Designing a nanobody against a Bacteroidota acylphosphatase

The target is an acylphosphatase from Bacteroidota.

Target sequence: MQKGLSARISGKVQGVWFRGSTQLKARELGVTGWVKNEPDESVRLQAFGEENALERLLSWCHSGPKHARVEKVDHSYIPHEIHQDFIIVRDL

Starting nanobody, numbered sequentially along the chain: QVQLQESGGGLVQAGGSLRLSCAASGNTSSIFYLGWYRQAPGKEREFVAAINLEGDTDYADSVKGRFTISRDNAKNTVYLQMNSLKPEDTAVYYCASNDRKYWGQGTQVTVSS

Predicted structure:
Amino acid sequence: MQKGLSARISGKVQGVWFRGSTQLKARELGVTGWVKNEPDESVRLQAFGEENALERLLSWCHSGPKHARVEKVDHSYIPHEIHQDFIIVRDL
Amino acid sequence: QVQLQESGGGLVQAGGSLRLSCAASGNTSSIFYLGWYRQAPGKEREFVAAINLEGDTDYADSVKGRFTISRDNAKNTVYLQMNSLKPEDTAVYYCASNDRKYWGQGTQVTVSS
């Protein structure tokens, strides 16, 4: 079942390769979408793919990469969208 | 305190190559990754490439296949090999750490046609 996942990850999650690690994990799971840093120091993502893959990605977000300290993961499920890859959104 | 020092900028003909270096010093144990950003006159600063302690890399689409980032862990130094340079690559190139927490002074790269 193809679905979408919207999540916002809070804690010590910027400056620790969170976005790059999320991209790697999403590609391993066959999940498309995007991840970005937010001005409030959180990380936000939208992910699209098979429901079981999205659940694995969400579970991973509670831990994150080695140097992260995840304090909270807020999420909701959203309708599926077609994306070609999982990308990092950069706001300069 | 972390200091980042760029080097290797200069003037080069289109189609040519340059190699930039960024040496990190000070309290480098707090650095989890290093990267390059660039800013052309009248434009916003943009991401170019980054590499983490494990050697994973990330590149902007505009430089993929032409630029290669690498690191020498023994020297706390990262390199940006820039091949097939174009006039639109002309910019000041900045080394940055940990999602832009620390910055170098920048090094000018000018690509003439």
């Amino acid at each position: 079942m193809q679905k979408g996942l919207s999540a916002r990850i809070s804690g010590k999650v910027q400056g620790v390769w969170f976005r790059g690690s999320t991209q790697l994990k999403a590609r391993e799971l066959g999940v498309t979408g995007w991840v970005k840093n937010e001005p409030d120091e959180s990380v936000r993502l939208q992910a699209f793919g098979e429901e079981n893959a999205l659940e694995r990605l969400l579970s991973w977000c509670h831990s994150g990469p080695k140097h992260a300290r995840v304090e909270k993961v807020d999420h909701s499920y959203i309708p599926h969208e077609i994306h070609q890859d999982f990308i990092i959104v950069r706001d300069l | 305190q972390v200091q980042l020092q760029e080097s290797g900028g200069g003037l080069v003909q289109a189609g040519g190559s340059l190699r930039l270096s960024c040496a990190a010093s000070g309290n480098t144990s707090s650095i989890f990754y290093l990267g390059w950003y660039r800013q052309a006159p009248g434009k916003e600063r943009e991401f170019v490439a980054a590499i983490n302690l494990e050697g994973d890399t990330d590149y902007a689409d505009s430089v993929k296949g032409r630029f290669t980032i690498s690191r020498d862990n023994a020297k706390n130094t990262v390199y940006l090999q820039m091949n097939s340079l174009k006039p639109e690559d002309t910019a000041v190139y900045y080394c940055a750490s940990n999602d832009r927490k620390y910055w170098g002074q920048g090094t000018q790269v000018t690509v003439s046609s």

Every structure described here, and every gain, loss or lack of change in binding, is computed rather than measured.

Mutant 1. The nanobody mutations p.Phe32Tyr/p.Tyr33Asn/p.Asp56Asn/p.Asp99Arg span all three binding loops, CDR1 to CDR3. The parent, meaning the best design so far, is the starting sequence, which has no reliable placement on the target and hence no assignable contacts. The set is predicted to impair binding. The mutant's placement is also uncertain, so no interaction explains the loss.

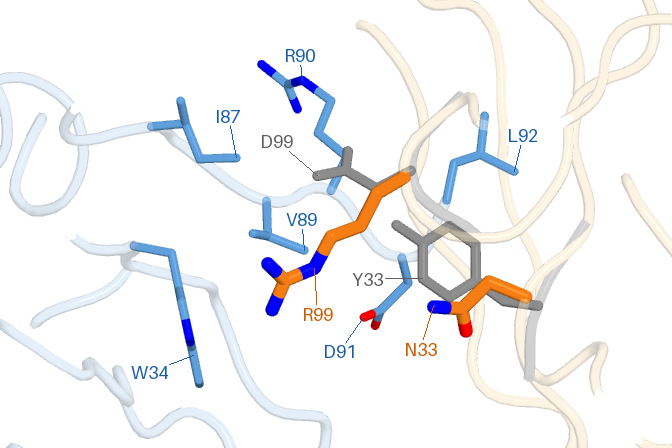
Close-up of p.Asp99Arg/p.Tyr33Asn with target Trp34, Arg90 and Asp91, showing old side chains in gray, new ones in orange and target residues in blue. These views use one predicted model apiece and draw its polar contacts as dashes; the text counts only contacts that most of the models share.

Mutant 2. In p.Phe32Tyr/p.Tyr33Asn/p.Ile51Leu/p.Arg100Asn, the same CDR1 pair joins an isomer swap in CDR2 and removal of a positive charge from CDR3. The old residues have no established partners. Predicted affinity falls, and the model finds no convincing way to dock the mutant.

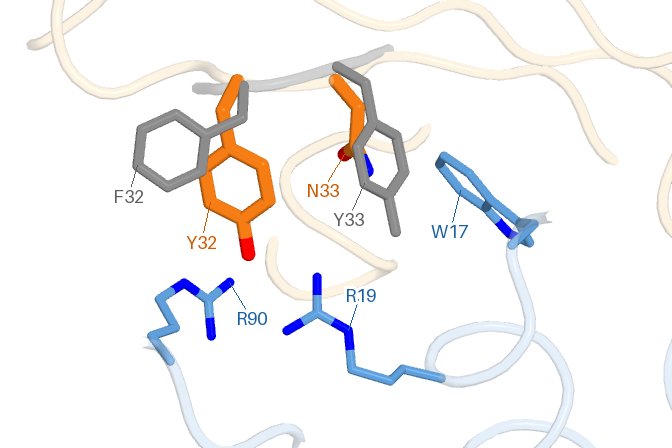
The p.Tyr33Asn/p.Phe32Tyr sites with target Trp17, Arg19 and Arg90.

Mutant 3. Tyrosines replace a small CDR2 residue and a CDR3 acid in p.Ala50Tyr/p.Asp99Tyr, both at sites with unknown contacts. This mutant is expected to be a weaker binder. Tyrosine often serves antibody interfaces well, but here the added rings yield no defined complex.

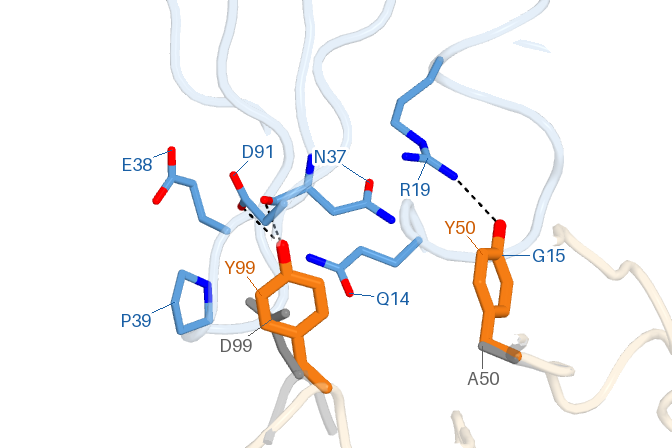
A view of p.Asp99Tyr/p.Ala50Tyr with target Gln14, Arg19 and Asn37.

Mutant 4. The pair p.Ile51Gly/p.Asn98Ile removes a hydrophobic side chain from CDR2 and adds one to CDR3, again with no parent contacts to consult. It is predicted to be damaging. Glycine might loosen CDR2, but with the docking unresolved this is conjecture.

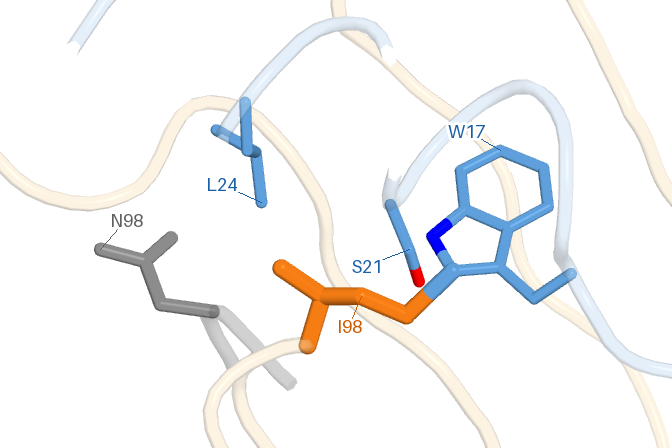
Close-up of p.Asn98Ile with target Trp17, Ser21 and Leu24.

Mutant 5. With p.Phe32Met/p.Tyr33Arg, the CDR1 aromatics, whose partners are undetermined, give way to flexible chains, one positively charged. By the model, the mutant is less likely to bind. Its position stays doubtful, leaving the cause open.

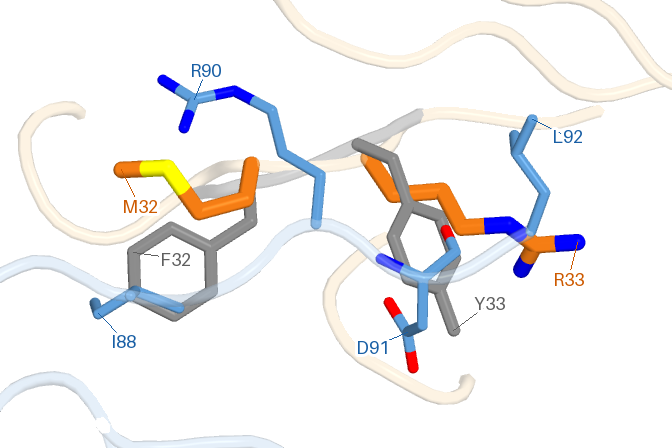
The p.Tyr33Arg/p.Phe32Met sites with target Ile88, Arg90 and Leu92.

Mutant 6. The set p.Tyr33Trp/p.Ala50Leu/p.Asp99Arg/p.Arg100Ala enlarges residues in CDR1 and CDR2 and moves the CDR3 arginine one place earlier. What the originals touch is unknown. Predicted affinity drops, and no trustworthy interface emerges to show why.

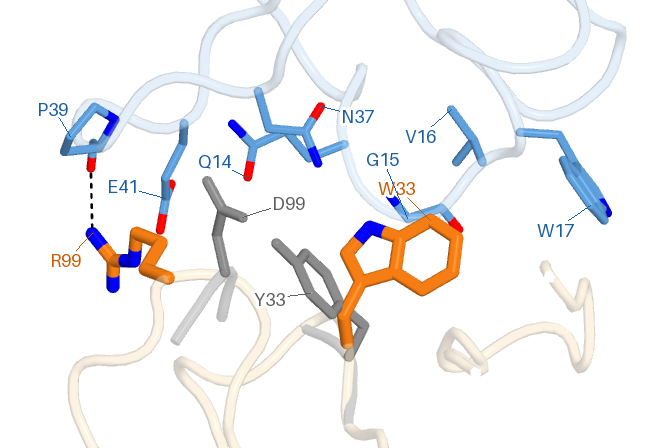
A view of p.Tyr33Trp/p.Asp99Arg with target Gly15, Trp17 and Asn37.

Mutant 7. In p.Phe32Asp/p.Asp58Asn, CDR1 gains an acid and CDR2 loses one, at positions with no assigned contacts. The exchange is predicted to impair binding. Net charge is preserved, but without a credible complex we cannot tell which local change matters.

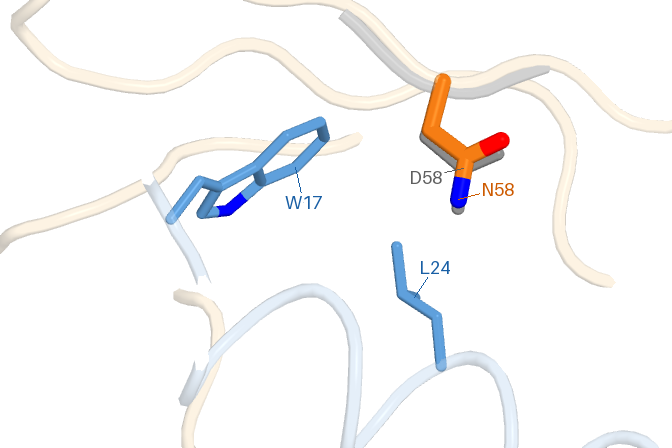
Close-up of p.Asp58Asn with target Trp17 and Leu24.

Mutant 8. The mutations p.Asn52Leu/p.Asn98Leu make polar residues in CDR2 and CDR3 hydrophobic at similar size. Neither asparagine has a known partner. A weaker binder is expected, and the leucines find no dependable site on the target.

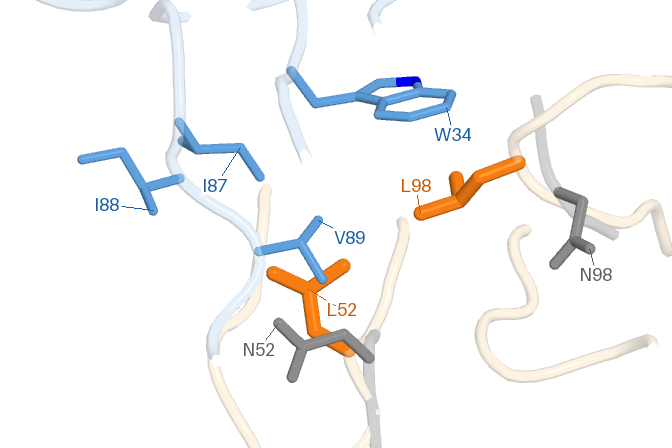
The p.Asn52Leu/p.Asn98Leu sites with target Trp34, Ile87 and Ile88.

Mutant 9. Fairly conservative swaps in CDR1 and CDR3, including a new acid at 98, make up p.Phe32Met/p.Tyr33Phe/p.Asn98Asp/p.Arg100Lys. The parent's contacts are undefined here too. The combination is predicted to be damaging. The mutant also docks ambiguously, and its mutations cannot be judged separately.

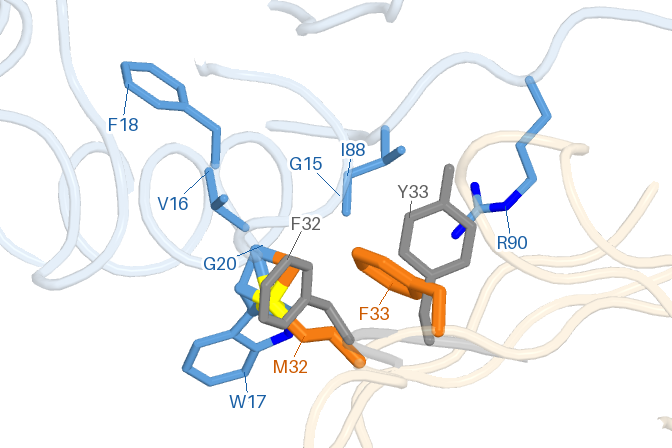
A view of p.Tyr33Phe/p.Phe32Met with target Val16, Trp17 and Arg90.

Mutant 10. Within CDR3, p.Asn98Ser/p.Asp99Trp shortens one residue and replaces the neighboring acid with a large ring, neither original having identifiable contacts. The model makes this mutant less likely to bind. It offers no firm placement from which to infer a reason.

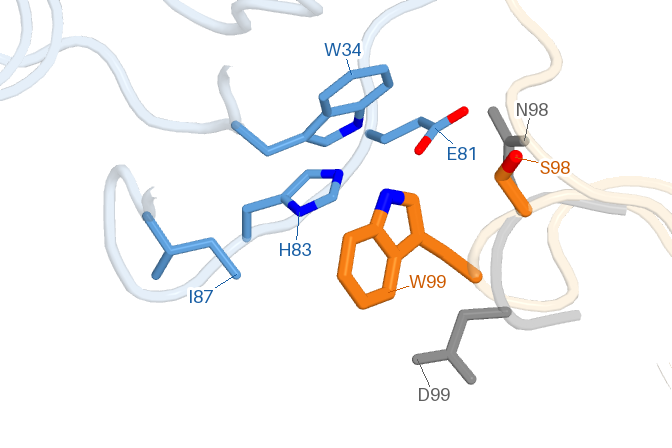
Close-up of p.Asp99Trp/p.Asn98Ser with target Trp34, His83 and Ile87.

Mutant 11. The pair p.Phe32Asp/p.Tyr33Ile substitutes an acid and a branched hydrophobe for the CDR1 rings, whose partners remain unknown. Predicted affinity falls. The binding geometry is still unsettled, so the decline has no structural explanation.

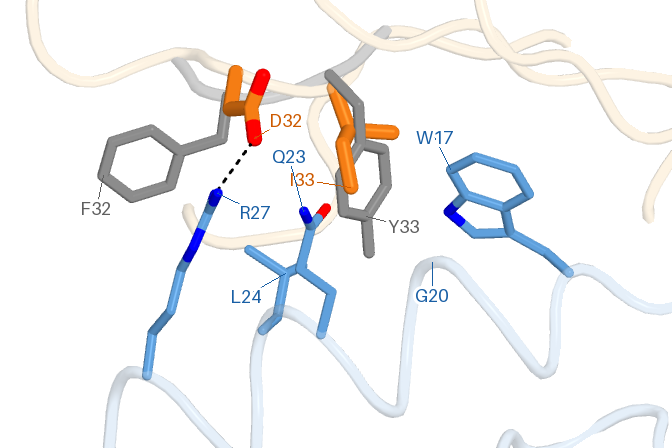
The p.Tyr33Ile/p.Phe32Asp sites with target Trp17, Gln23 and Arg27.

Mutant 12. In p.Phe32Tyr/p.Arg100Glu, a CDR1 ring gains a hydroxyl and a CDR3 charge is reversed, both at sites with no assigned contacts. The pair is predicted to improve binding greatly, and this mutant becomes the parent. A well-defined complex now appears. Tyr32 rests against the target's loop residues Val16, Trp17 and His67. Glu100 forms salt bridges with target Arg19, in a helix, and Arg90, in a loop, and also lies against target Leu92. An arginine at 100 would presumably be repelled there, whereas glutamate is complementary. Neither mutation is tested alone, however, and Tyr32 does not rescue mutants 1 and 2.

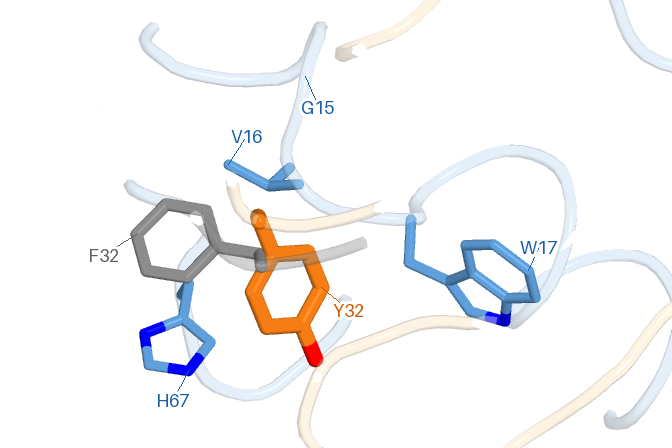
Close-up of p.Phe32Tyr with target Val16, Trp17 and His67.

Mutant 13. The set p.Tyr33Ser/p.Leu53Ser/p.Glu54Asp/p.Asp58Glu shrinks one residue each in CDR1 and CDR2 and changes the lengths of two CDR2 acids. In the parent, Tyr33 lies against target Gly15 and Trp17, while Leu53 has no consistent partner. Glu54 pairs with target Lys66 and hydrogen-bonds to His67, and Asp58 touches target Trp17 and pairs with Arg90. Predicted affinity rises sharply, and all four mutations are carried forward. Ser33 touches only Trp17, Ser53 remains free, Asp54 keeps the Lys66 salt bridge without the His67 bond, and Glu58 keeps its predecessor's partners. The nanobody also shifts. Its Arg45 leaves target Leu92, its Asp99 loses a hydrogen bond to the target Gly15 backbone, and its Lys64 moves away from the like-charged target Arg27. Relief of that repulsion and more room around Trp17 may contribute, though the contacts alone do not explain so large a gain.

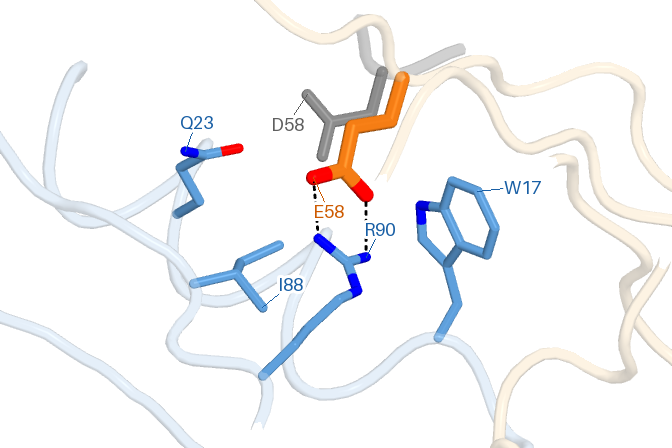
A view of p.Asp58Glu with target Trp17, Ile88 and Arg90.

Mutant 14. The mutations p.Asp54Thr/p.Glu100His replace acids in CDR2 and CDR3. In the parent, Asp54 pairs with target Lys66, and Glu100 with target Arg19 and Arg90 while touching Leu92. The mutant is expected to be a far weaker binder, and the parent stays. The model can no longer place the nanobody reliably. Neither new residue is negatively charged, so lost salt bridges are the likely cause, although each site's share is unknown.

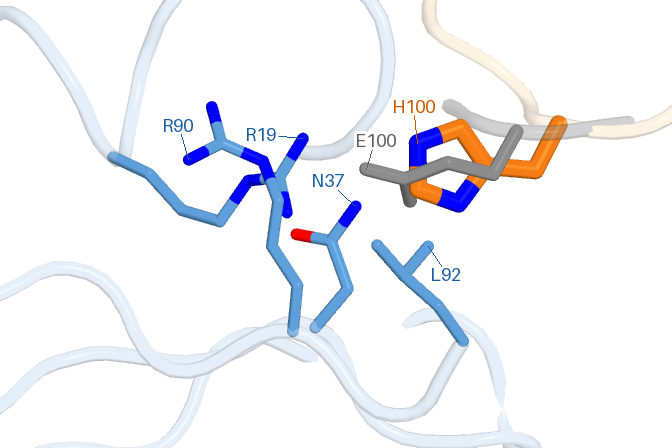
The p.Glu100His site with target Arg19, Arg90 and Leu92.

Mutant 15. In p.Thr57Ile/p.Asn98Asp, a CDR2 residue becomes more hydrophobic and a CDR3 amide becomes an acid. Thr57 only grazes target Trp17, and Asn98 makes a backbone hydrogen bond with target Arg19. The pair is predicted to be advantageous, and both mutations enter the parent. Ile57 still just brushes Trp17. Asp98 keeps the hydrogen bond, adds a salt bridge to Arg19 and settles against Trp17. Extra charge pairing with little change in shape is a plausible reason, though Ile57 may contribute. Asp98 brings no overall gain in mutant 9, which has lysine at 100, so any benefit probably depends on its surroundings.

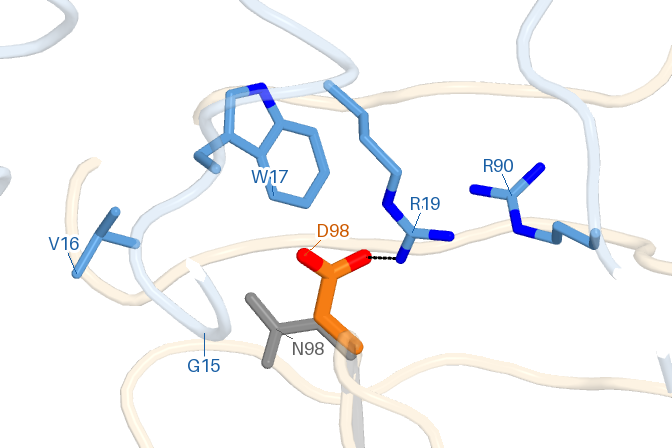
Close-up of p.Asn98Asp with target Trp17, Arg19 and Arg90.

Mutant 16. The set p.Tyr32Gln/p.Asp54Ile/p.Asp56Asn/p.Asp99Glu alters all three loops. In the parent, Tyr32 lies on target Val16, Trp17 and His67, Asp54 pairs with target Lys66, Asp56 touches target Trp17, and Asp99 touches target Gly15. Predicted affinity falls steeply, and the parent is retained. The docking again becomes uncertain. Losing both the ring at 32 and the salt bridge at 54 could account for this, but the other mutations cannot be cleared.

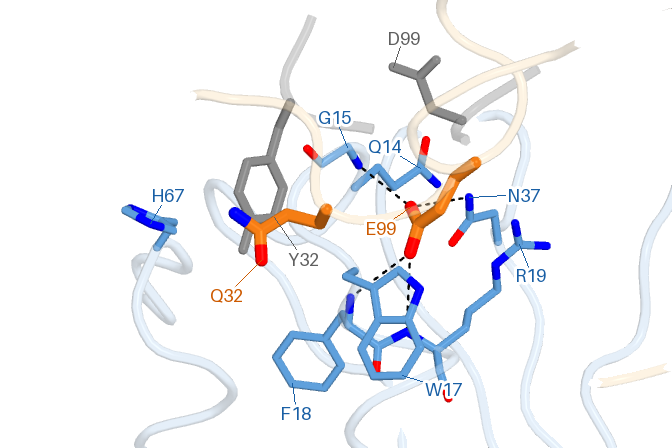
A view of p.Asp99Glu/p.Tyr32Gln with target Gly15, Trp17 and His67.

Mutant 17. The pair p.Tyr32Phe/p.Ser33Tyr restores the starting CDR1 residues. In the parent, Tyr32 contacts target Val16, Trp17 and His67, and Ser33 contacts target Trp17. The reversion is predicted to impair binding severely and is not kept. Phe32 holds Val16 and His67 but loses Trp17, while Tyr33 touches Trp17 and hydrogen-bonds to target Arg90. Nanobody Asp98 gains packing with target Gly15 and hydrogen bonds to the Gly15 and Val16 backbone. Yet nanobody Ala50, Glu58 and Asp98 all lose contact with Trp17. The bulky Tyr33 may keep that tryptophan from nestling among the loops, which would agree with mutant 13, though the missing hydroxyl at 32 could also matter. New hydrogen bonds evidently need not make up for lost packing.

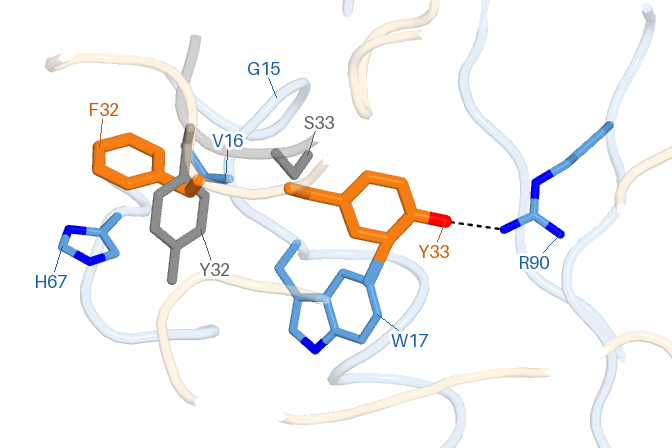
The p.Tyr32Phe/p.Ser33Tyr sites with target Val16, Trp17, His67 and Arg90.

The best design overall is mutant 15, which accumulates p.Phe32Tyr/p.Tyr33Ser/p.Leu53Ser/p.Glu54Asp/p.Thr57Ile/p.Asp58Glu/p.Asn98Asp/p.Arg100Glu. It has a confidently modelled interface and is expected to bind far more strongly than the starting nanobody.

Final sequence: QVQLQESGGGLVQAGGSLRLSCAASGNTSSIYSLGWYRQAPGKEREFVAAINSDGDIEYADSVKGRFTISRDNAKNTVYLQMNSLKPEDTAVYYCASDDEKYWGQGTQVTVSS

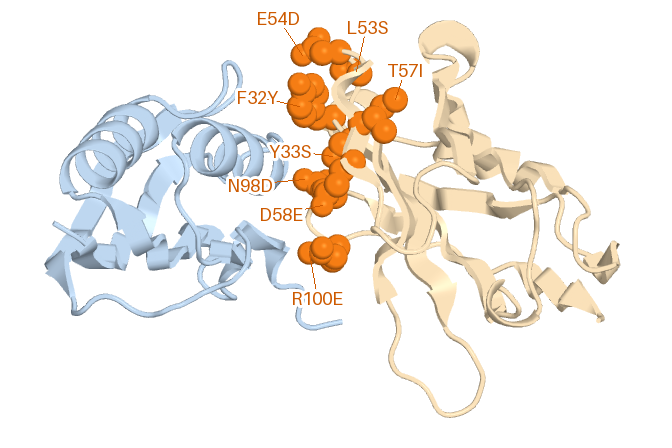
The whole final complex, with the target pale blue, the nanobody pale orange and side chains that differ from the start as orange spheres.

For this target, the predictions favor a binder that surrounds Trp17 and answers the nearby positive charges with acids. Nanobody Tyr32, Ser33, Ala50, Asn52, Asp56, Glu58 and Asp98 all meet that tryptophan. The preferred CDR1 pairing is tyrosine at 32, which also covers target Val16 and His67, with a small residue at 33. Acids are favored at nanobody 54 for target Lys66, at 58 for Arg90, at 98 for Arg19, and at 100 for both arginines. The nanobody's framework aromatics complete the interface, with Phe47 against target Arg90, and Tyr37 and Trp103 against target Leu92.

The predictions argue against a positive residue at nanobody 100, against removing the acids at 54 and 100, and against returning to phenylalanine and tyrosine at 32 and 33. Since every mutant changes several residues, these preferences are best supported as combinations.